# Side-chain replacements in a helical minibinder against Yersinia Ail

The starting design was a 71-residue minibinder, two helices joined by an acidic loop, modelled against the attachment invasion locus protein (Ail) of the Yersinia pseudotuberculosis complex. No binding was measured: every structure and effect described here came from prediction.

Target sequence: MKKILLSYSLISCLSIVSSNIYAADENSISVGYAQSHAKADGASLGDDPQGFNLKYRYEFNDHWGIINSFAYTHKGYDFYYGNSKIGSGNIDFYSLSTGPIFRINEYVSLYGLIGAFHGESKLSLLEFDQSESFSKTAMLAGLGGQFNPYPNVVIDVSYEYSKLDDVKVGTWMLGAGYRF

Starting binder sequence: DEEEEEEREEMLEQLQQMIEQFAANFEIALEAFLALIDDDDDEEAKEAFVEHYEAMLEIMLGMLELAQQQQ

Predicted complex (target, then binder):
């Protein structure tokens, strides 16, 4: 079930990006900054992972379209006892999502997203020369907006939320792009 | 010409129907997600989310395929 969901999300994103679409001003591509924040039991789980977001939008008519989103964030951690490094850790977050986008007017569009969120973590302890890893995939939902200050310019802002067992992860994204 | 215009109108009507189905599935999937935030042991909501998210993906692939028929 989870593998099928992730496969569909990946196939959908690749198909849209690689499609030849000839109608003008129906496509938008944006790239941006992404920042995740993870919490467990209401407490923050350290510094925020950072990365990037890619979005692709196709407009089917004057109001409705679809939007697809990929985000990746990463954070590395070092562990110390005094001034001696005793270990390290990594966390990686991936999201793939899709949803309807509605153009309110020539300047503003709003959208919702649902999809799959995948987290990976790795912990290494230098004294034992060992590493352990953990990964989990869960559902996500998000929302956002796009602004066209000019017909061919895109400003994108969004937020995605997912829950990996006891860990709640929110991700803010801000990007800019081109409509063609 | 009249034949090309009729075919384009039929495609646009089909795309409109697909967009409506896509949005309907999105609404159901979102409701299921919100239920899972409240109770992550809700197996009915898990099944609804997966079913309707998969439907959204299938509809989106169909819309892309139909749009590619323009060229």
């Amino acid at each position: 079930m989870k593998k099928i969901l992730l496969s569909y999300s990946l196939i959908s994103c690749l198909s849209i990006v690689s499609s030849n679409i000839y109608a003008a001003d129906e496509n938008s591509i944006s790239v941006g900054y992404a920042q995740s924040h993870a919490k467990a039991d209401g407490a923050s789980l350290g510094d925020d992972p950072q990365g990037f977001n890619l979005k692709y939008r196709y407009e089917f008519n004057d109001h409705w379209g679809i939007i697809n989103s990929f985000a990746y964030t990463h954070k590395g951690y070092d562990f110390y006892y005094g001034n001696s490094k005793i270990g390290s850790g990594n966390i990686d977050f991936y999201s793939l999502s899709t949803g309807p986008i509605f153009r309110i007017n020539e300047y503003v569009s709003l959208y919702g997203l649902i999809g799959a969120f995948h987290g990976e973590s790795k912990l290494s302890l230098l004294e034992f020369d060992q590493s352990e890893s953990f990964s989990k995939t869960a559902m996500l939902a998000g929302l956002g907006g796009q602004f066209n200050p000019y017909p061919n310019v895109v400003i994108d802002v969004s937020y995605e939320y997912s829950k990996l067992d006891d860990v709640k992860v929110g991700t803010w994204m801000l990007g800019a792009g081109y409509r063609f | 010409d009249e034949e090309e215009e009729e075919e384009r109108e039929e495609m646009l009507e089909q795309l409109q129907q697909m967009i409506e189905q896509f949005a309907a599935n999105f609404e159901i999937a979102l409701e299921a997600f919100l239920a899972l935030i409240d109770d992550d042991d809700d197996e009915e909501a898990k099944e609804a989310f997966v079913e309707h998210y998969e439907a959204m993906l299938e509809i989106m692939l169909g819309m892309l395929e139909l749009a590619q028929q323009q060229q």

The binder lay across a largely nonpolar face of the target's strands. Its first helix ran from the target's Phe60 and Trp64, past Pro100 and Ile114, to Met139 and Tyr161. The second returned alongside, touching both the strands and the target's N-terminal helix, where the binder's Tyr53 formed a hydrogen bond with Ser9. Each variant was compared with the template, the best design up to that point. All replacements were in the binder.

(1) F26T replaced a ring in the first helix that rested against the target's Pro100, Gly112, Leu113 and Ile114. Computed binding went down sharply, and the variant could not be placed reliably on the target. Glycine leaves room on a strand surface for a neighbouring ring, and the short, partly polar threonine probably could not fill it.

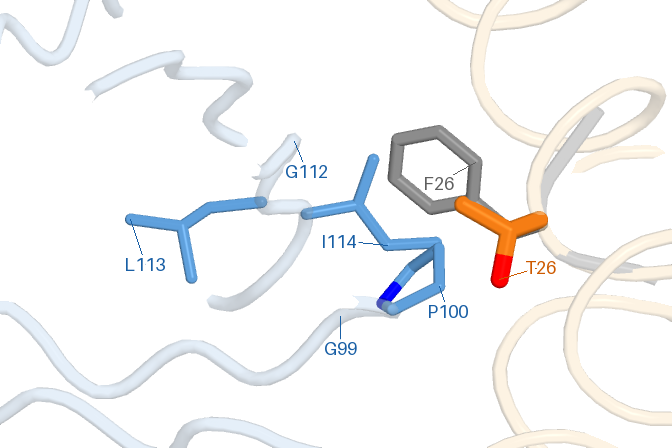
F26T near the target's Pro100, Gly112, Leu113 and Ile114, with the old side chain gray, the new one orange and target residues blue. Here and below, any dashes link polar atoms that lie close in one sampled model; the text goes by what most predictions agree on, which may be fewer bonds.

(2) Further along that helix, F33H changed a phenylalanine that contacted the target's Met139, Leu140, Ala141 and Tyr161. The variant ranked far lower, with no dependable binding geometry. Histidine is also aromatic, but it is smaller and its nitrogens need hydrogen-bond partners, which presumably suited this hydrophobic patch poorly.

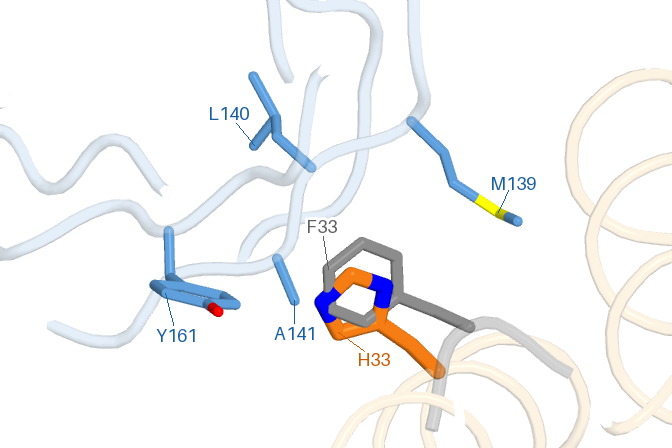
F33H with the target's Met139, Leu140, Ala141 and Tyr161.

(3) M56A+E58R+L61I+Q68L altered the second helix. The binder's Met56 lay against the target's Thr98, its Leu61 and Gln68 grazed Ser12 and Ser19 respectively, and its Glu58 had no consistent partner. The modelled interaction became much weaker and its arrangement uncertain. Shortening Met56 may have left a gap, but the effect could not be assigned to any one replacement.

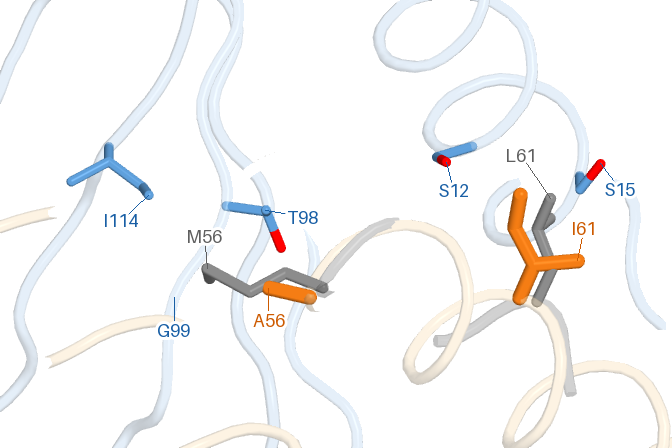
M56A and L61I near the target's Ser12, Ser15 and Thr98.

(4) I19M exchanged an isoleucine that touched the target's Phe60 and Trp64. Computed binding went up substantially, and the variant became the template. The methionine kept both aromatic partners and also reached the target's Gly65, Ile66 and Pro100. Its longer, unbranched chain probably extended into space that isoleucine had left empty.

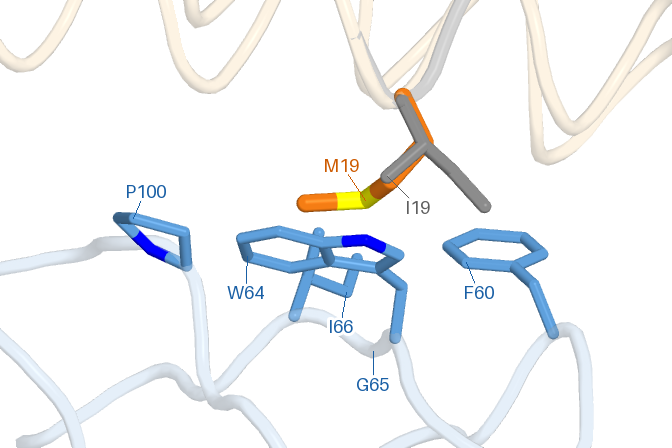
I19M among the target's Phe60, Trp64, Gly65, Ile66 and Pro100.

(5) One turn earlier, L15M replaced a leucine lying against the target's Phe60. The ranking was essentially unchanged, so the leucine stayed. Methionine touched the same ring and found no further partner, suggesting that either hydrophobic chain served. Elsewhere, a backbone hydrogen bond between the binder's Ile37 and the target's Lys163, and a contact between the binder's Glu58 and the target's Tyr8, appeared without evident benefit.

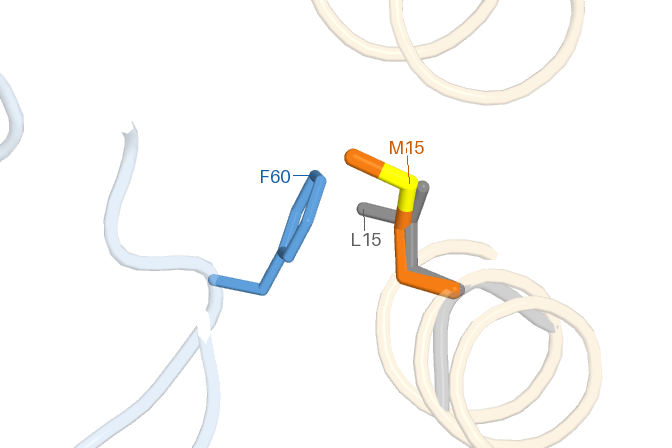
L15M beside the target's Phe60.

(6) F33S returned to the ring that covered the target's Met139, Leu140, Ala141 and Tyr161. A large drop in computed binding followed. Serine retained only Met139, and contacts shifted elsewhere, with the binder's Tyr53 and Met56 losing the target's Gly115 and Thr98 respectively. Together with the histidine variant, this suggested that the site needed a side chain both large and nonpolar.

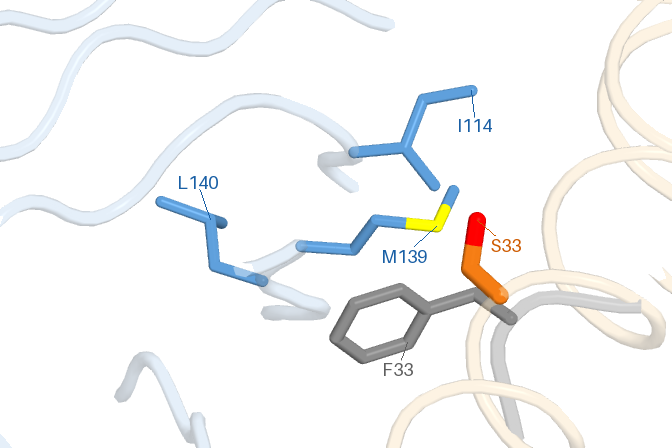
F33S near the target's Ile114, Met139 and Leu140.

(7) Q16D replaced a glutamine that was hydrogen-bonded to Asn61 in a target loop. This variant ranked far below the template. Aspartate still made the hydrogen bond, so the contacts did not explain the decline. An added negative charge on an already acidic binder, close to the hydrophobic interface, was one possible cause.

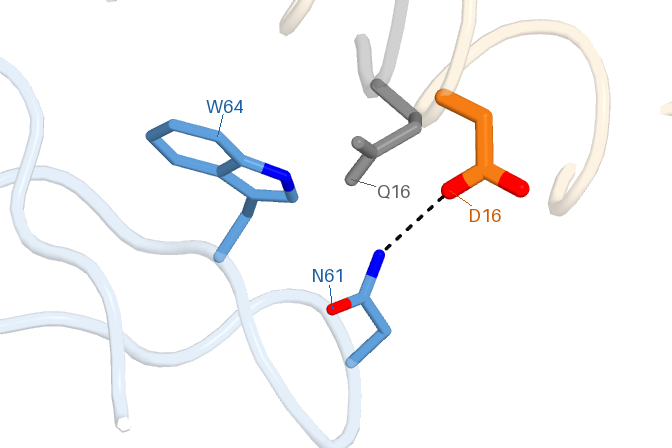
Q16D with the target's Asn61 and Trp64.

(8) M60Q changed a methionine in the second helix that, in the current template, contacted the target's Ile66. The modelled interaction grew stronger, and the replacement was carried forward with I19M. Glutamine kept that contact, touched the target's Ile16 and formed hydrogen bonds with its Asn68 and Thr98. Similar in length to methionine, it probably supplied partners for these polar groups while still filling the space. The binder's Ile37 also gained a backbone hydrogen bond to the target's Lys163, and its Tyr53 reached Thr98.

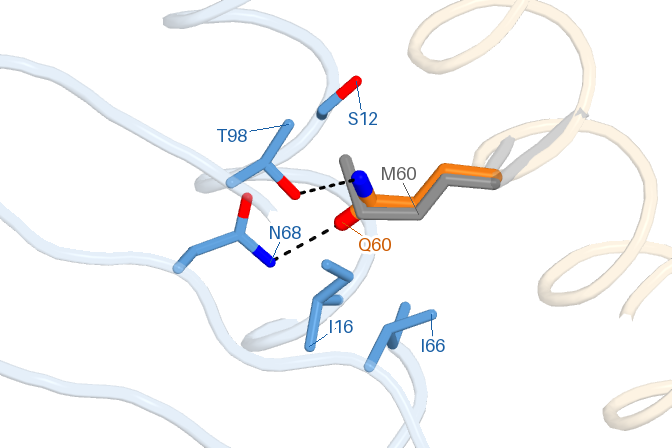
M60Q among the target's Ser12, Ile16, Ile66, Asn68 and Thr98.

(9) L15E+Q16F+D40K+V50M combined four replacements. The binder's Leu15 and Gln16 engaged the target's Phe60 and Asn61 respectively, its Asp40 lay near the like-charged Asp165, and its Val50 just reached Met139. Computed binding fell steeply. The new Met50 contacted the target's Met1 and Leu5, but the new Glu15, Phe16 and Lys40 only brushed its Phe60, Asn61 and Asp166, in that order, and the backbone bond to its Lys163 disappeared. Setting a charge against the target's Phe60 was a plausible cost, although no variant isolated it.

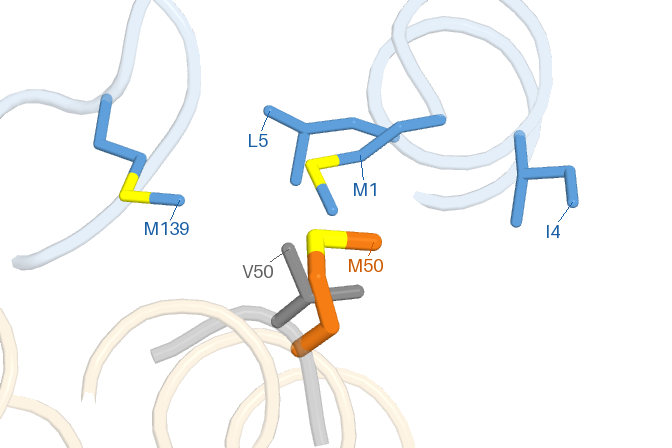
V50M near the target's Met1, Ile4, Leu5 and Met139.

(10) M63Q replaced a methionine that met the target's Phe60 from the second helix. The predicted interaction was greatly weakened, and no reliable complex emerged. The same exchange had helped at binder position 60, where hydrogen-bond partners were available. Here the neighbour was a nonpolar ring, which probably offered the amide nothing in return for its burial.

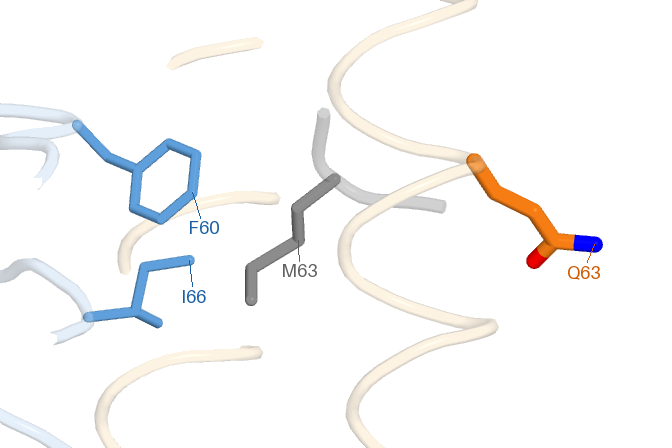
M63Q near the target's Phe60 and Ile66.

(11) I37M changed a residue that touched the target's Tyr161 and Lys163 and bonded to the latter through its backbone. Computed binding stayed about level, and the template was retained. Methionine preserved both contacts without the hydrogen bond, while the binder's Asp40 formed a salt bridge with the target's Lys163 and its Leu57 reached Leu5. These gains and losses may have cancelled.

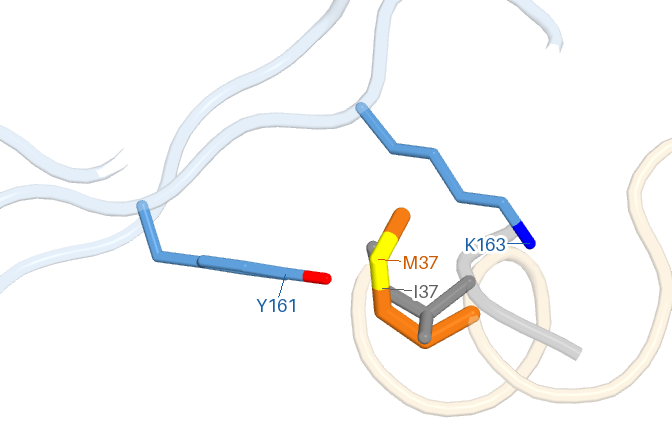
I37M with the target's Tyr161 and Lys163.

(12) K46Y replaced a lysine in the second helix that lay against the target's Met139. The variant ranked about equally with the template and was not adopted. Tyrosine met the same methionine and nothing more, suggesting that its ring and the carbon chain of lysine gave comparable cover.

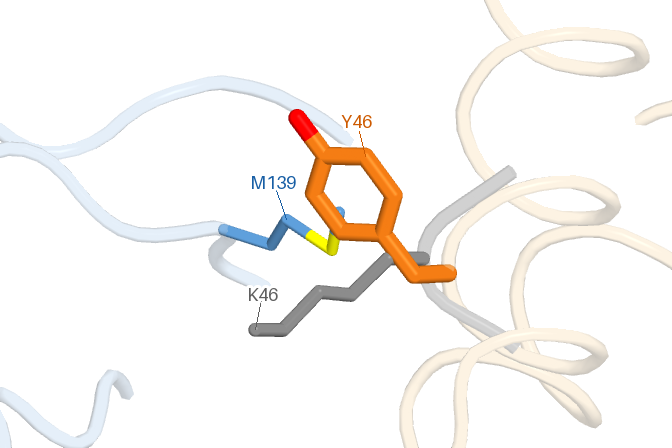
K46Y beside the target's Met139.

(13) F26V revisited the ring over the target's Pro100, Gly112, Leu113 and Ile114. The modelled interaction was much weaker. Valine reached only Pro100, and the binder's Met19, Ala29 and Lys46 lost the target's Gly65, Ile114 and Met139 respectively. Valine resembles threonine in shape but lacks the hydroxyl, so the two results pointed to lost bulk, more than polarity, as the shared problem. Both residues are also branched near the backbone, which helices tend to disfavour.

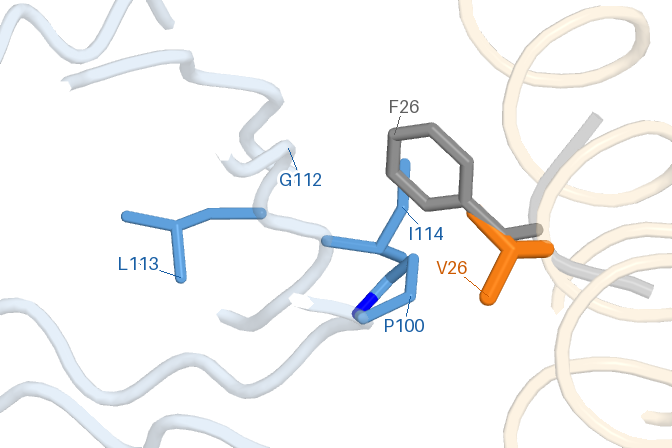
F26V with the target's Pro100, Gly112, Leu113 and Ile114.

(14) D40L replaced the loop aspartate that sat close to the target's Asp165. Computed binding went down markedly, leaving the binder's position unresolved. Removing a pairing of like charges might have been expected to help, and the contacts gave no explanation. Aspartate often stabilises turns and helix ends, so it may have helped shape the binder's loop.

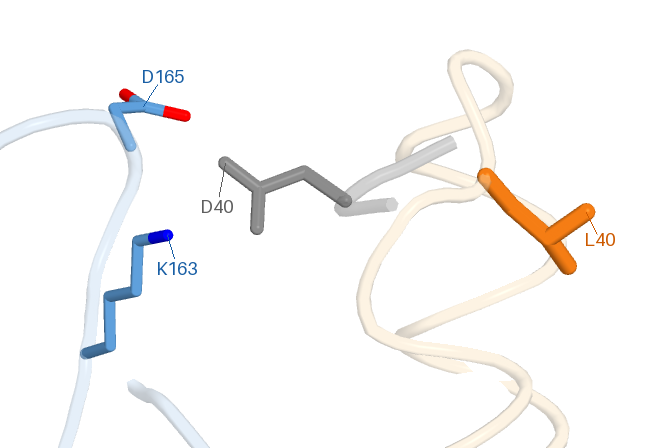
D40L near the target's Lys163 and Asp165.

(15) F49R changed a ring in the second helix that contacted the target's Ile114 and Met139. The variant ranked far lower and lacked a trustworthy placement. Arginine is long enough to reach these residues, but its charged tip was probably costly to bury between hydrophobic side chains.

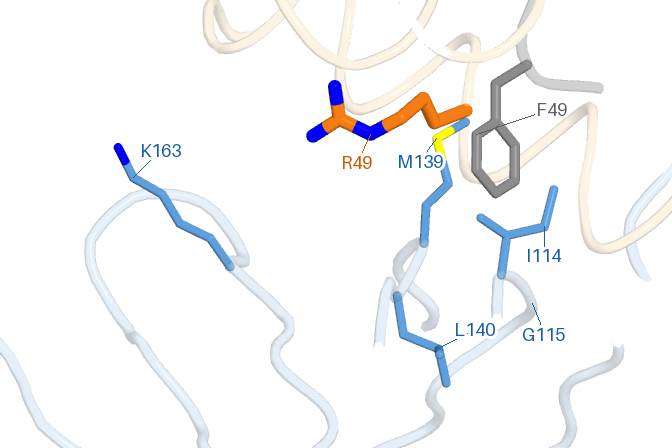
F49R near the target's Ile114, Gly115, Met139, Leu140 and Lys163.

(16) Q16N shortened the amide side chain bonded to the target's Asn61. There was no appreciable change in computed binding, and glutamine was kept. Asparagine maintained the bond, although the binder's Ile37 lost its backbone bond to the target's Lys163 and its Tyr53 drew away from Thr98. Since asparagine and aspartate are nearly the same size, the earlier penalty at this position seemed attributable to charge.

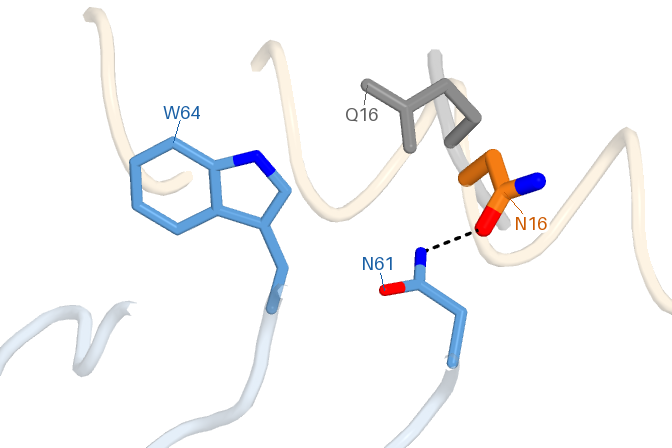
Q16N with the target's Asn61 and Trp64.

(17) A23I+K46Y+L61Q+A67V involved both helices. The binder's Ala23 had no regular partner, its Lys46 touched the target's Met139, its Leu61 skimmed Ser15, and its Ala67 contacted Tyr58. Computed binding went up, and all four replacements entered the template. The new Ile23 reached the target's Trp64 and Pro100, and the new Val67 added its Phe60 to Tyr58. The binder's Tyr46 stayed against the target's Met139, while its Gln61 made no lasting contact. K46Y alone had been neutral, so the two enlarged alanines were plausible sources of the gain, though neither was tested separately.

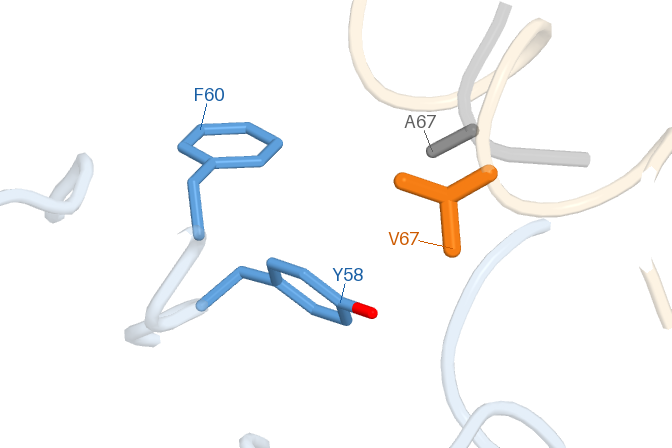
A67V beside the target's Tyr58 and Phe60.

(18) Q16A removed the amide that bonded to the target's Asn61. The modelled interaction remained about as strong, and the template stood. Alanine made no consistent contact, and the binder's Tyr53, Leu57 and Gln68 lost the target's Leu5, Tyr8 and Ser19 respectively. The hydrogen bond therefore appeared dispensable, in keeping with a position that accepted small or polar neutral residues but not aspartate.

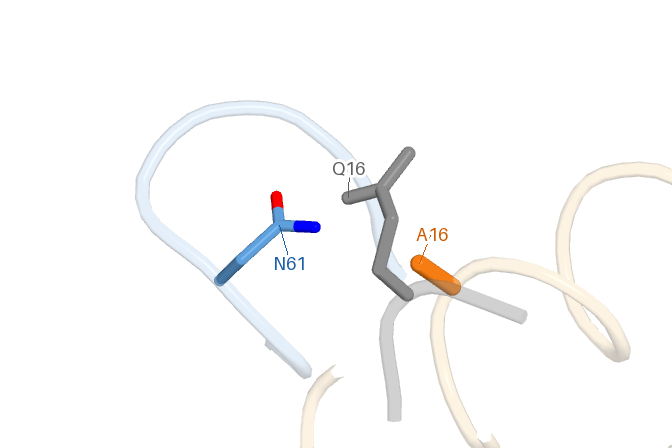
Q16A beside the target's Asn61.

The best design overall was variant 17, carrying I19M+A23I+K46Y+M60Q+L61Q+A67V. It ranked far higher than the starting design, and its interface was predicted with confidence.

Final binder sequence: DEEEEEEREEMLEQLQQMMEQFIANFEIALEAFLALIDDDDDEEAYEAFVEHYEAMLEIQQGMLELVQQQQ

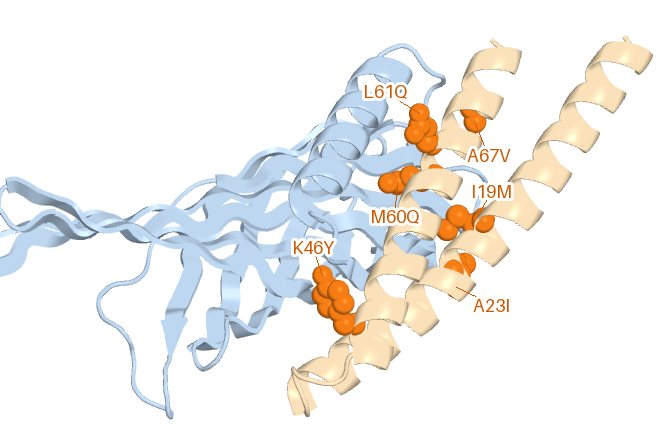
The final complex, with the target pale blue, the binder pale orange and side chains that differ from the start shown as orange spheres.

For this target, the predictions favoured broad hydrophobic cover of the strand surface. Three binder phenylalanines appeared central: Phe26 over the target's Pro100 and Gly112 to Ile114, Phe33 over Met139 to Ala141 and Tyr161, and Phe49 against Ile114 and Met139. Around the target's Phe60, Trp64 and Pro100, they favoured nonpolar chains with enough reach, most clearly methionine at binder positions 19 and 63, and less certainly isoleucine at 23 and valine at 67. A polar replacement helped on its own only at binder position 60, where glutamine could bond to the target's Asn68 and Thr98. The binder's Phe22 and Tyr53 also belonged to the interface but were never varied.

The margins allowed more choice: leucine or methionine at binder position 15, glutamine, asparagine or alanine at 16, isoleucine or methionine at 37, and lysine or tyrosine at 46. The changes to avoid, according to the predictions, were shrinking the central rings, placing polar or charged groups against the hydrophobic patches, introducing aspartate at binder position 16, and exchanging the binder's loop residue Asp40 for leucine.